# Refining a minibinder against a streptococcal cytoplasmic protein

The binder covers a set of target strands and a neighboring loop and helix, where hydrophobic side chains lie beside charged ones. The target is a cytoplasmic protein from Streptococcus, and the binder is an 87-residue helical minibinder.

Target sequence: MADLQKLPVQAKEVFGEQVYVTPTVDERVPTGRMIFEPYRVFKVSGEKQQDVSVRVVGLANSEIPKRLSRVEFTGLEMSVSSIQSRGKTKREVTFIAKSMKVVK

Starting binder: DGFYLLYQLENIAFKAAQSKKYKERMIKILEKLRGEVEGSSEAVRRIEDFIRKIFSMSKLTFLKRLFQLINFLEDVIEEQEAAERNN

Predicted starting complex, target first:
């Protein structure tokens, strides 16, 4: 694992003082013989940046916000992932968090 | 070649987000890439704009803009190589 492909950041630096998630979520779970922790991808917004994807591991279905919610993240990091587009590999900045909780 | 220079940019991207020294190293790589793509005025302009702003961007903006630039330049270099094969 190359630690140079992840960069710890503060949610305040990325989004601002108040951080929100929309109810839209993508879920990735292992199928067949694949082994990885299930995770969900949220669209996250704040005053500094909007509509940013954040991957969160280990959330139960009951913990998924059903409406626009203010949240706090623990262990937020920037990373780069690859996507396929028309048979080409493109790079996209993504975020990974160890946890997310809804706050008032 | 141009693809190798893009690889070099990618390898130092996260260090450069955090370090003036690595940003300076990145500028040297970008100047070489500018020469590789000088047939595209848009590519040259985007490289020059990135260099002009390299020290003033936040870590987030820097990495987002850098990888957008890398993806764009990869397409430019691929198009230039395809055109050369047809000549």
């Amino acid at each position: 694992m190359a630690d140079l492909q992840k960069l710890p950041v503060q949610a305040k630096e990325v989004f601002g003082e108040q951080v929100y998630v929309t109810p839209t979520v993508d879920e990735r779970v292992p199928t067949g013989r694949m082994i990885f922790e299930p995770y969900r991808v949220f669209k996250v917004s704040g005053e500094k940046q909007q509509d940013v994807s954040v991957r969160v591991v280990g959330l139960a279905n009951s913990e998924i916000p059903k409406r626009l919610s203010r949240v706090e993240f623990t262990g937020l990091e920037m990373s780069v992932s690859s996507i396929q587009s028309r048979g080409k590999t493109k790079r996209e900045v993504t975020f990974i968090a160890k946890s997310m909780k809804v706050v008032k | 070649d141009g693809f190798y220079l893009l690889y070099q940019l990618e390898n130092i991207a996260f260090k450069a987000a955090q370090s003036k020294k690595y940003k300076e190293r990145m500028i040297k790589i970008l100047e070489k890439l500018r020469g590789e793509v000088e047939g595209s005025s848009e590519a040259v302009r985007r490289i020059e704009d990135f260099i002009r702003k390299i020290f003033s961007m936040s870590k987030l903006t820097f990495l987002k803009r850098l990888f957008q630039l890398i993806n764009f330049l990869e397409d430019v270099i691929e198009e230039q190589e395809a055109a050369e094969r047809n000549n």

All structures and outcomes here are computed rather than measured. Each variant is built on and compared with the incumbent, the best design so far, which is initially the starting binder.

## F14V/N71H

If the binder undergoes F14V/N71H, its complex is predicted to form far less readily. Binder Phe14 lies against target residues Leu4 to Leu7 and Met78 to Val80, while binder Asn71 hydrogen-bonds to the backbone of target Arg91. Valine may be too small to span both patches, but the variant yields no reliable pose to check this.

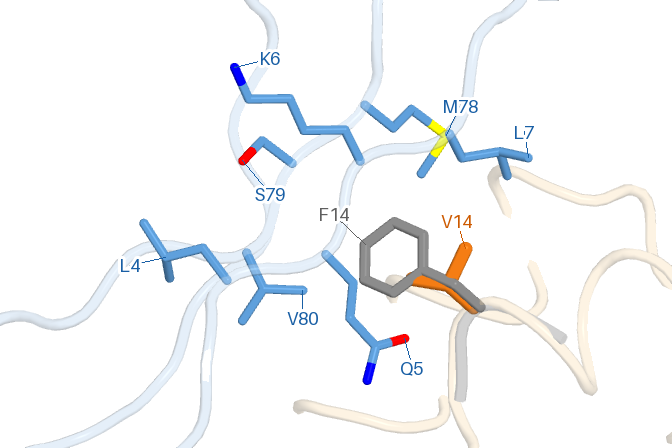
F14V near target Leu7, Met78 and Val80, with the old side chain gray, the new one orange and target residues blue. Dashes in these pictures mark polar contacts in a single prediction; the text follows the consensus of the predictions, so the two can differ.

## E10W/F67E

Following E10W/F67E, the binder is expected to bind much more weakly. Binder Glu10 forms a salt bridge with target Arg91, and binder Phe67 rests on target Val80 and Arg91. The new arrangement is uncertain, but removing a charge pair and placing a carboxylate beside valine could both be costly.

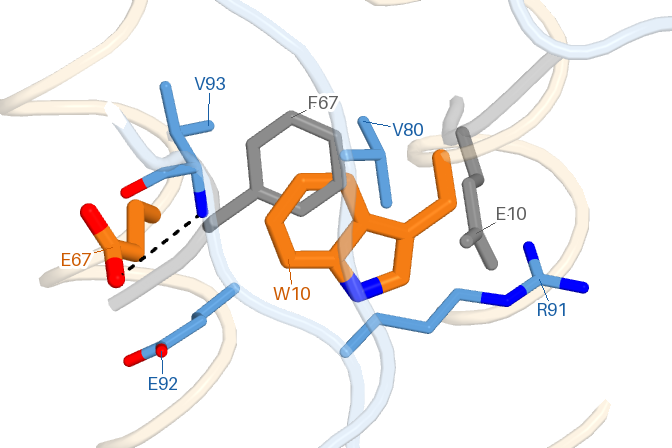
E10W/F67E beside target Val80, Arg91, Glu92 and Val93.

## F67S/D75W

The predicted binding outlook for F67S/D75W is negative. Serine lacks the ring that covers target Val80, and tryptophan cannot reproduce the salt bridges from binder Asp75 to target Lys88 and Lys90. Either loss might matter, though the variant cannot be placed with confidence.

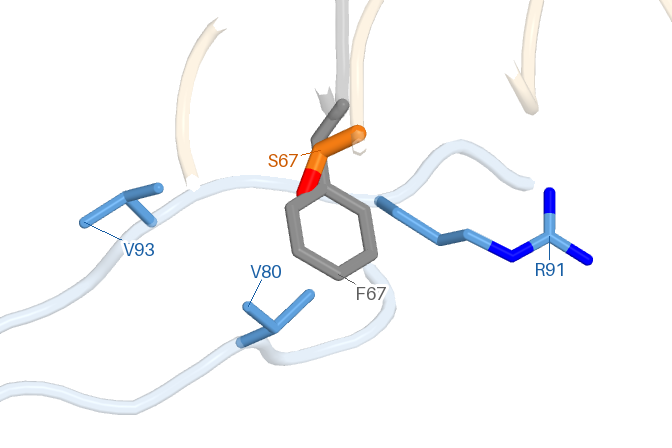
F67S with target Val80, Arg91 and Val93.

## K15R/N71M

When K15R/N71M is introduced into the incumbent, modelled binding weakens. Binder Lys15 touches target Leu4, and arginine preserves its charge. Methionine, however, lacks the amide that suits binder Asn71 to hydrogen bonding with the target Arg91 backbone. Without a dependable structure, that remains only a possible cause.

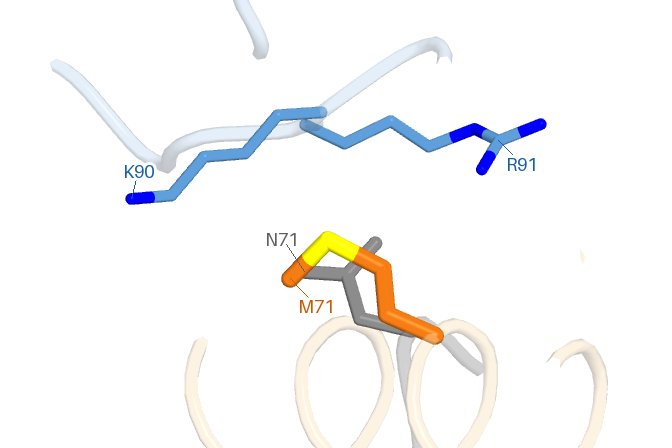
N71M next to target Lys90 and Arg91.

## L63Y/F67L

Per the model, L63Y/F67L probably impairs recognition of the target. Binder Leu63 meets target Met78, where tyrosine could be too bulky, while leucine at binder position 67 offers target Val80 less surface than phenylalanine. The new contacts are unresolved.

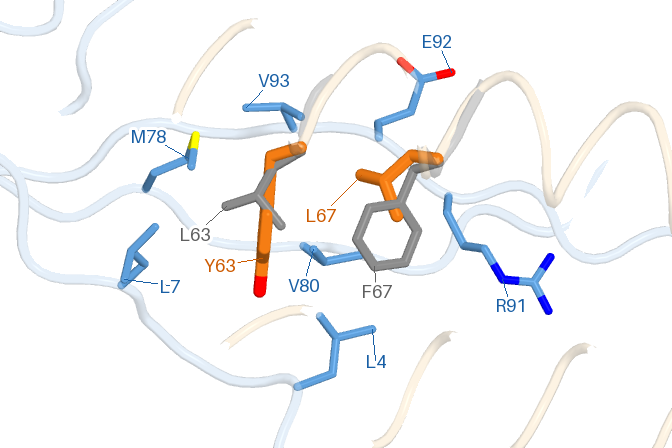
L63Y/F67L among target Leu7, Met78, Val80 and Arg91.

## T61N/E78I

The computed effect of T61N/E78I on binding is about neutral, so the incumbent stays. Binder position 61 has no stable contact before or after. Isoleucine removes the salt bridge from binder Glu78 to target Lys88, and binder Leu60 loses touch with target Gln49, suggesting that neither interaction is essential here.

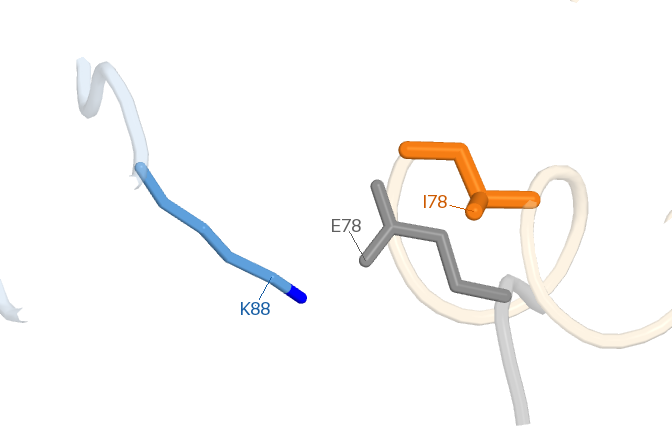
E78I beside target Lys88.

## L63F/E74I

If the binder acquires L63F/E74I, the complex is expected to form less readily. Phenylalanine adds bulk where binder Leu63 meets target Met78, and isoleucine removes the charge that pairs binder Glu74 with target Arg91. No trustworthy pose emerges, leaving crowding and the missing salt bridge both plausible.

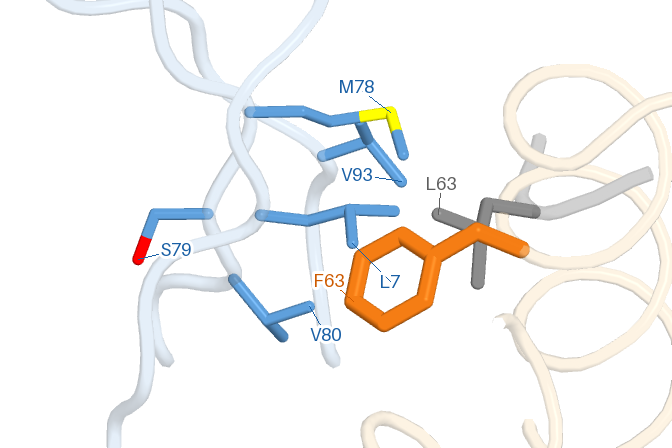
L63F near target Leu7, Met78, Val80 and Val93.

## L60Y/F67M

Following L60Y/F67M, the binder is predicted to bind more strongly, and this variant becomes the incumbent. Binder Tyr60 keeps leucine's contacts with target Gln49, Met78 and Phe95 and adds Val93. Binder Met67 still covers target Val80 and Arg91, although binder Leu63 and Lys64 lose their packing on target Met78 and Val93, respectively. The broader ring, the flexible methionine or both may fit the strands better.

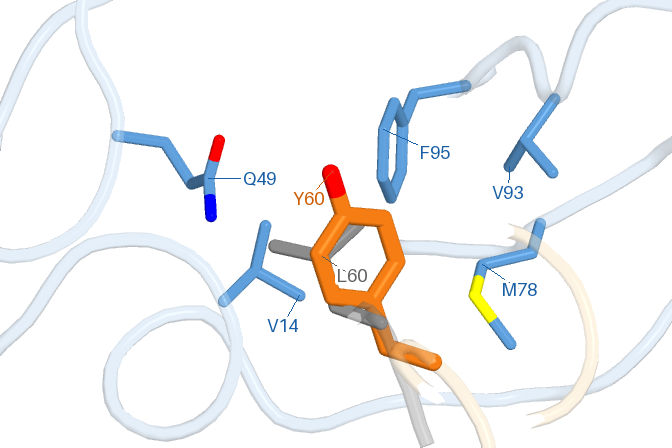
L60Y among target Val14, Gln49, Met78, Val93 and Phe95.

## F14D/I70D

For F14D/I70D, the modelled binding outlook is negative. Binder Asp14 touches target Leu4 and hydrogen-bonds to the Gln5 backbone, but gives up the ring's wide contact surface. Binder Asp70 only grazes target Arg91, on which isoleucine rests, and binder Asn71 loses a hydrogen bond to that arginine. New contacts elsewhere apparently cannot offset these losses.

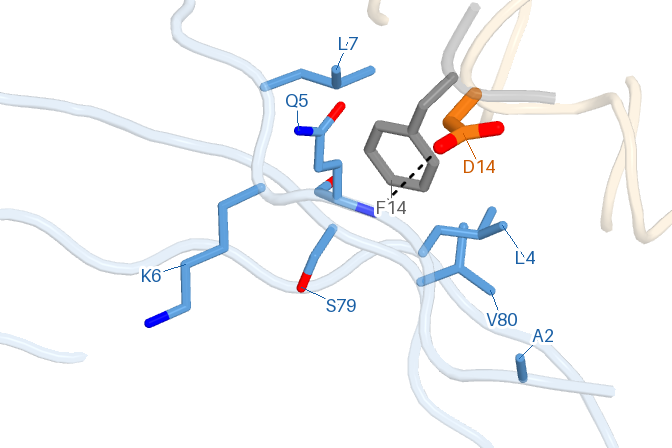
F14D with target Leu4, Gln5, Leu7 and Val80.

## K59F/I70D

When K59F/I70D enters the incumbent, predicted binding is greatly weakened. Binder Lys59 lies against target Leu7, and binder Ile70 against target Arg91. The variant's pose is unreliable, but this second setback involving Asp70 suggests that the position needs hydrocarbon against the arginine more than an opposite charge.

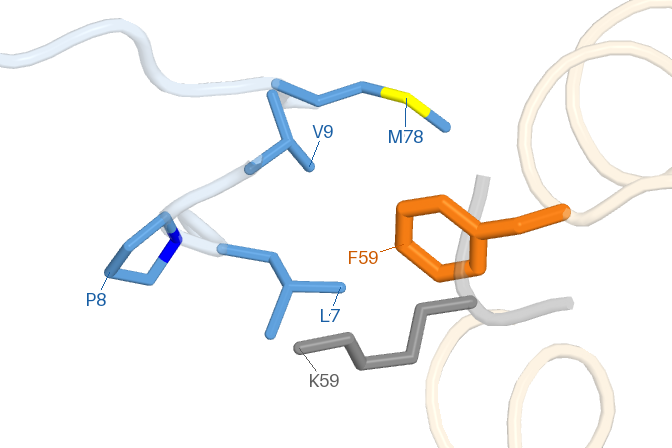
K59F near target Leu7, Pro8, Val9 and Met78.

## F14V/Y60W

Per the model, F14V/Y60W probably impairs recognition severely. Binder Trp60 keeps tyrosine's packing partners, whereas binder Val14 retains target Gln5 but loses Lys6, Leu7, Ser79 and Val80. This points toward the missing phenylalanine, although a cost from tryptophan cannot be excluded.

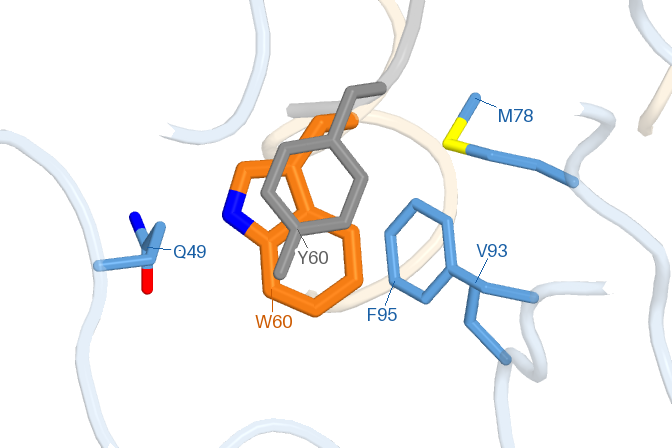
Y60W beside target Gln49, Met78, Val93 and Phe95.

## K59V/L63Y

The predicted effect of K59V/L63Y on binding is strongly detrimental. Binder Lys59 contacts target Leu7, while binder Leu63 only brushes target Leu7, Met78 and Val93. Light contact need not mean room for a ring, and valine is a poor helix former. Both explanations are tentative, since the model finds no convincing placement.

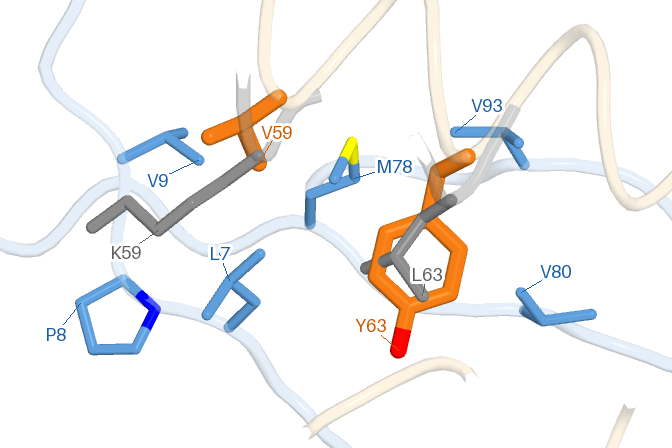
K59V/L63Y with target Leu7, Val9, Met78 and Val93.

## E10D/E78I

If the incumbent undergoes E10D/E78I, its complex is predicted to form less readily. Binder Asp10 keeps the salt bridge to target Arg91 but loses glutamate's packing, and binder Asn71 loses a hydrogen bond there, though binder Tyr60 and Leu63 gain contacts. Binder Ile78 again gives up target Lys88. Because E78I is tolerated alongside T61N, the shorter acid is the likelier cause.

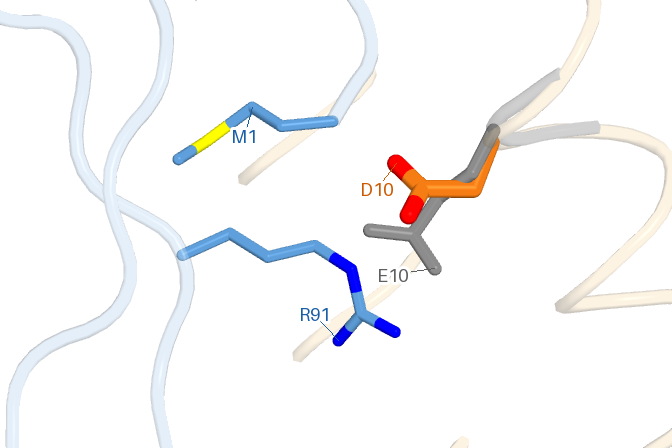
E10D near target Met1 and Arg91.

## K59D/I70L

Following K59D/I70L, computed binding is stronger, and both replacements pass into the incumbent. Binder positions 59 and 70 keep their respective target partners, Leu7 and Arg91. Elsewhere, binder Ser58 gains a hydrogen bond to target Glu13, binder Ala17 reaches target Leu7, and binder Tyr60 trades packing on target Gln49 and Val93 for Val9. A small adjustment in how the binder sits may explain the gain.

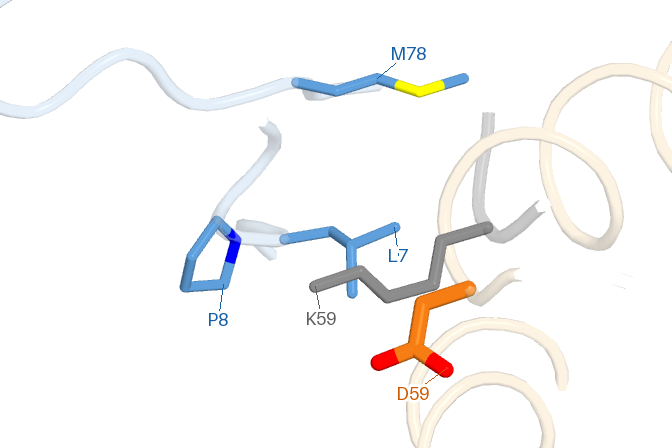
K59D beside target Leu7, Pro8 and Met78.

## N11G/D59K

The expected binding outlook for N11G/D59K is negative. Binder position 11 has no lasting contact either way, and the restored Lys59 still touches target Leu7. However, binder Ala17 leaves that leucine, and binder Ser58 and Tyr60 lose their respective hydrogen bonds to target Glu13 and Gln49. Binder Asp59 may support those contacts indirectly, or glycine may loosen the first helix.

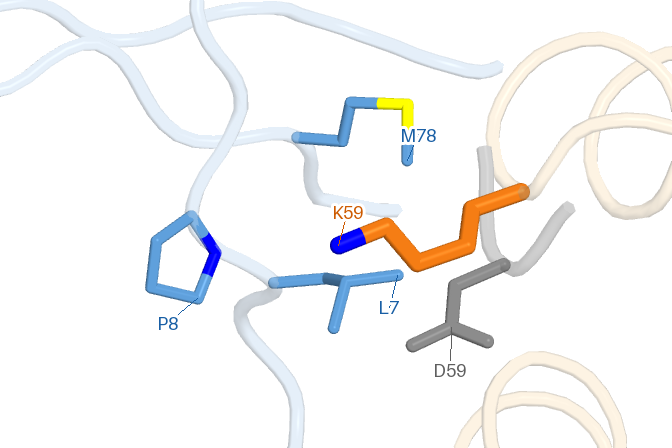
D59K beside target Leu7, Pro8 and Met78.

## K15E/K20R

When K15E/K20R is introduced, predicted binding is essentially unchanged, and the incumbent stays. Neither binder lysine holds the target steadily. Afterward, binder Glu15 just skims target Gln5 and binder Arg20 remains unengaged, which may be why even a charge reversal is tolerated.

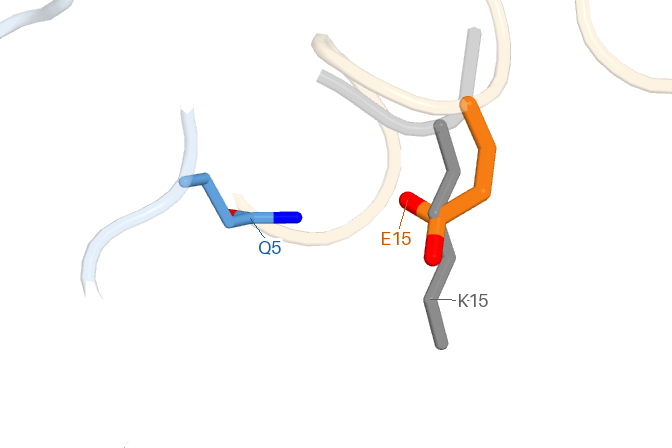
K15E next to target Gln5.

## I12M/Y22A

Per the model, I12M/Y22A probably enhances recognition, making this variant the incumbent. Neither position has a persistent target contact before or after, and binder Ala17, Asp59 and Leu63 lose their packing on target Leu7. The contacts do not explain the gain.

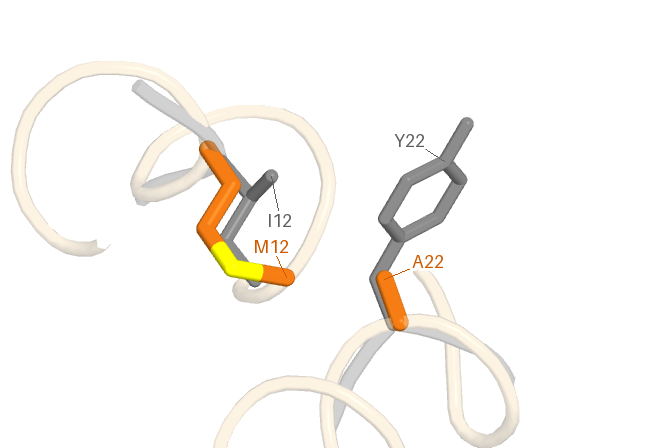
I12M/Y22A, with no target residue close enough to be drawn.

## The resulting design

The best design carries L60Y/F67M, K59D/I70L and I12M/Y22A. It is predicted to bind far better than the starting binder, with a confidently modelled interface.

Final sequence: DGFYLLYQLENMAFKAAQSKKAKERMIKILEKLRGEVEGSSEAVRRIEDFIRKIFSMSDYTFLKRLMQLLNFLEDVIEEQEAAERNN

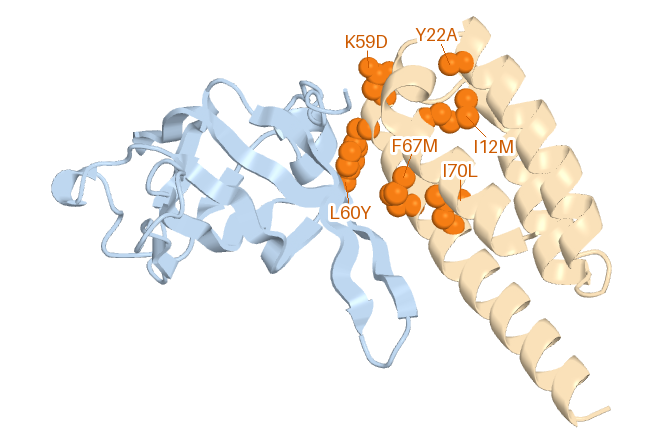
The final complex, with the target pale blue, the binder pale orange and side chains that differ from the start as orange spheres.

## What this target wants from a binder

Since replacements come in pairs, preferences at single positions are inferences. The predictions favor surrounding target Arg91 with both charge and packing: binder Glu10 and Glu74 supply salt bridges, Asn71 supplies hydrogen bonds, and Met67 and Leu70 provide nonpolar surface.

They also favor two aromatic anchors. Binder Phe14 spans the target's Gln5 to Leu7 loop and the strand bearing Val80, while binder Tyr60 rests on target Val9, Val14, Met78 and Phe95 and hydrogen-bonds to Gln49. Nearby, the favored binder has Leu63 against target Met78, and Asp59 beside Ser58, which bonds to target Glu13. Its Met12 and Ala22 are favored as a pair, for unclear reasons.

On the binder, the predictions argue against small side chains at 14, rings at 63, aspartate at 10 or 70, and giving up Asn71 or Glu74. Glutamate, serine or leucine at 67 and phenylalanine or valine at 59 also appear only in poorer variants. Binder positions 15, 20, 61 and 78 look more tolerant.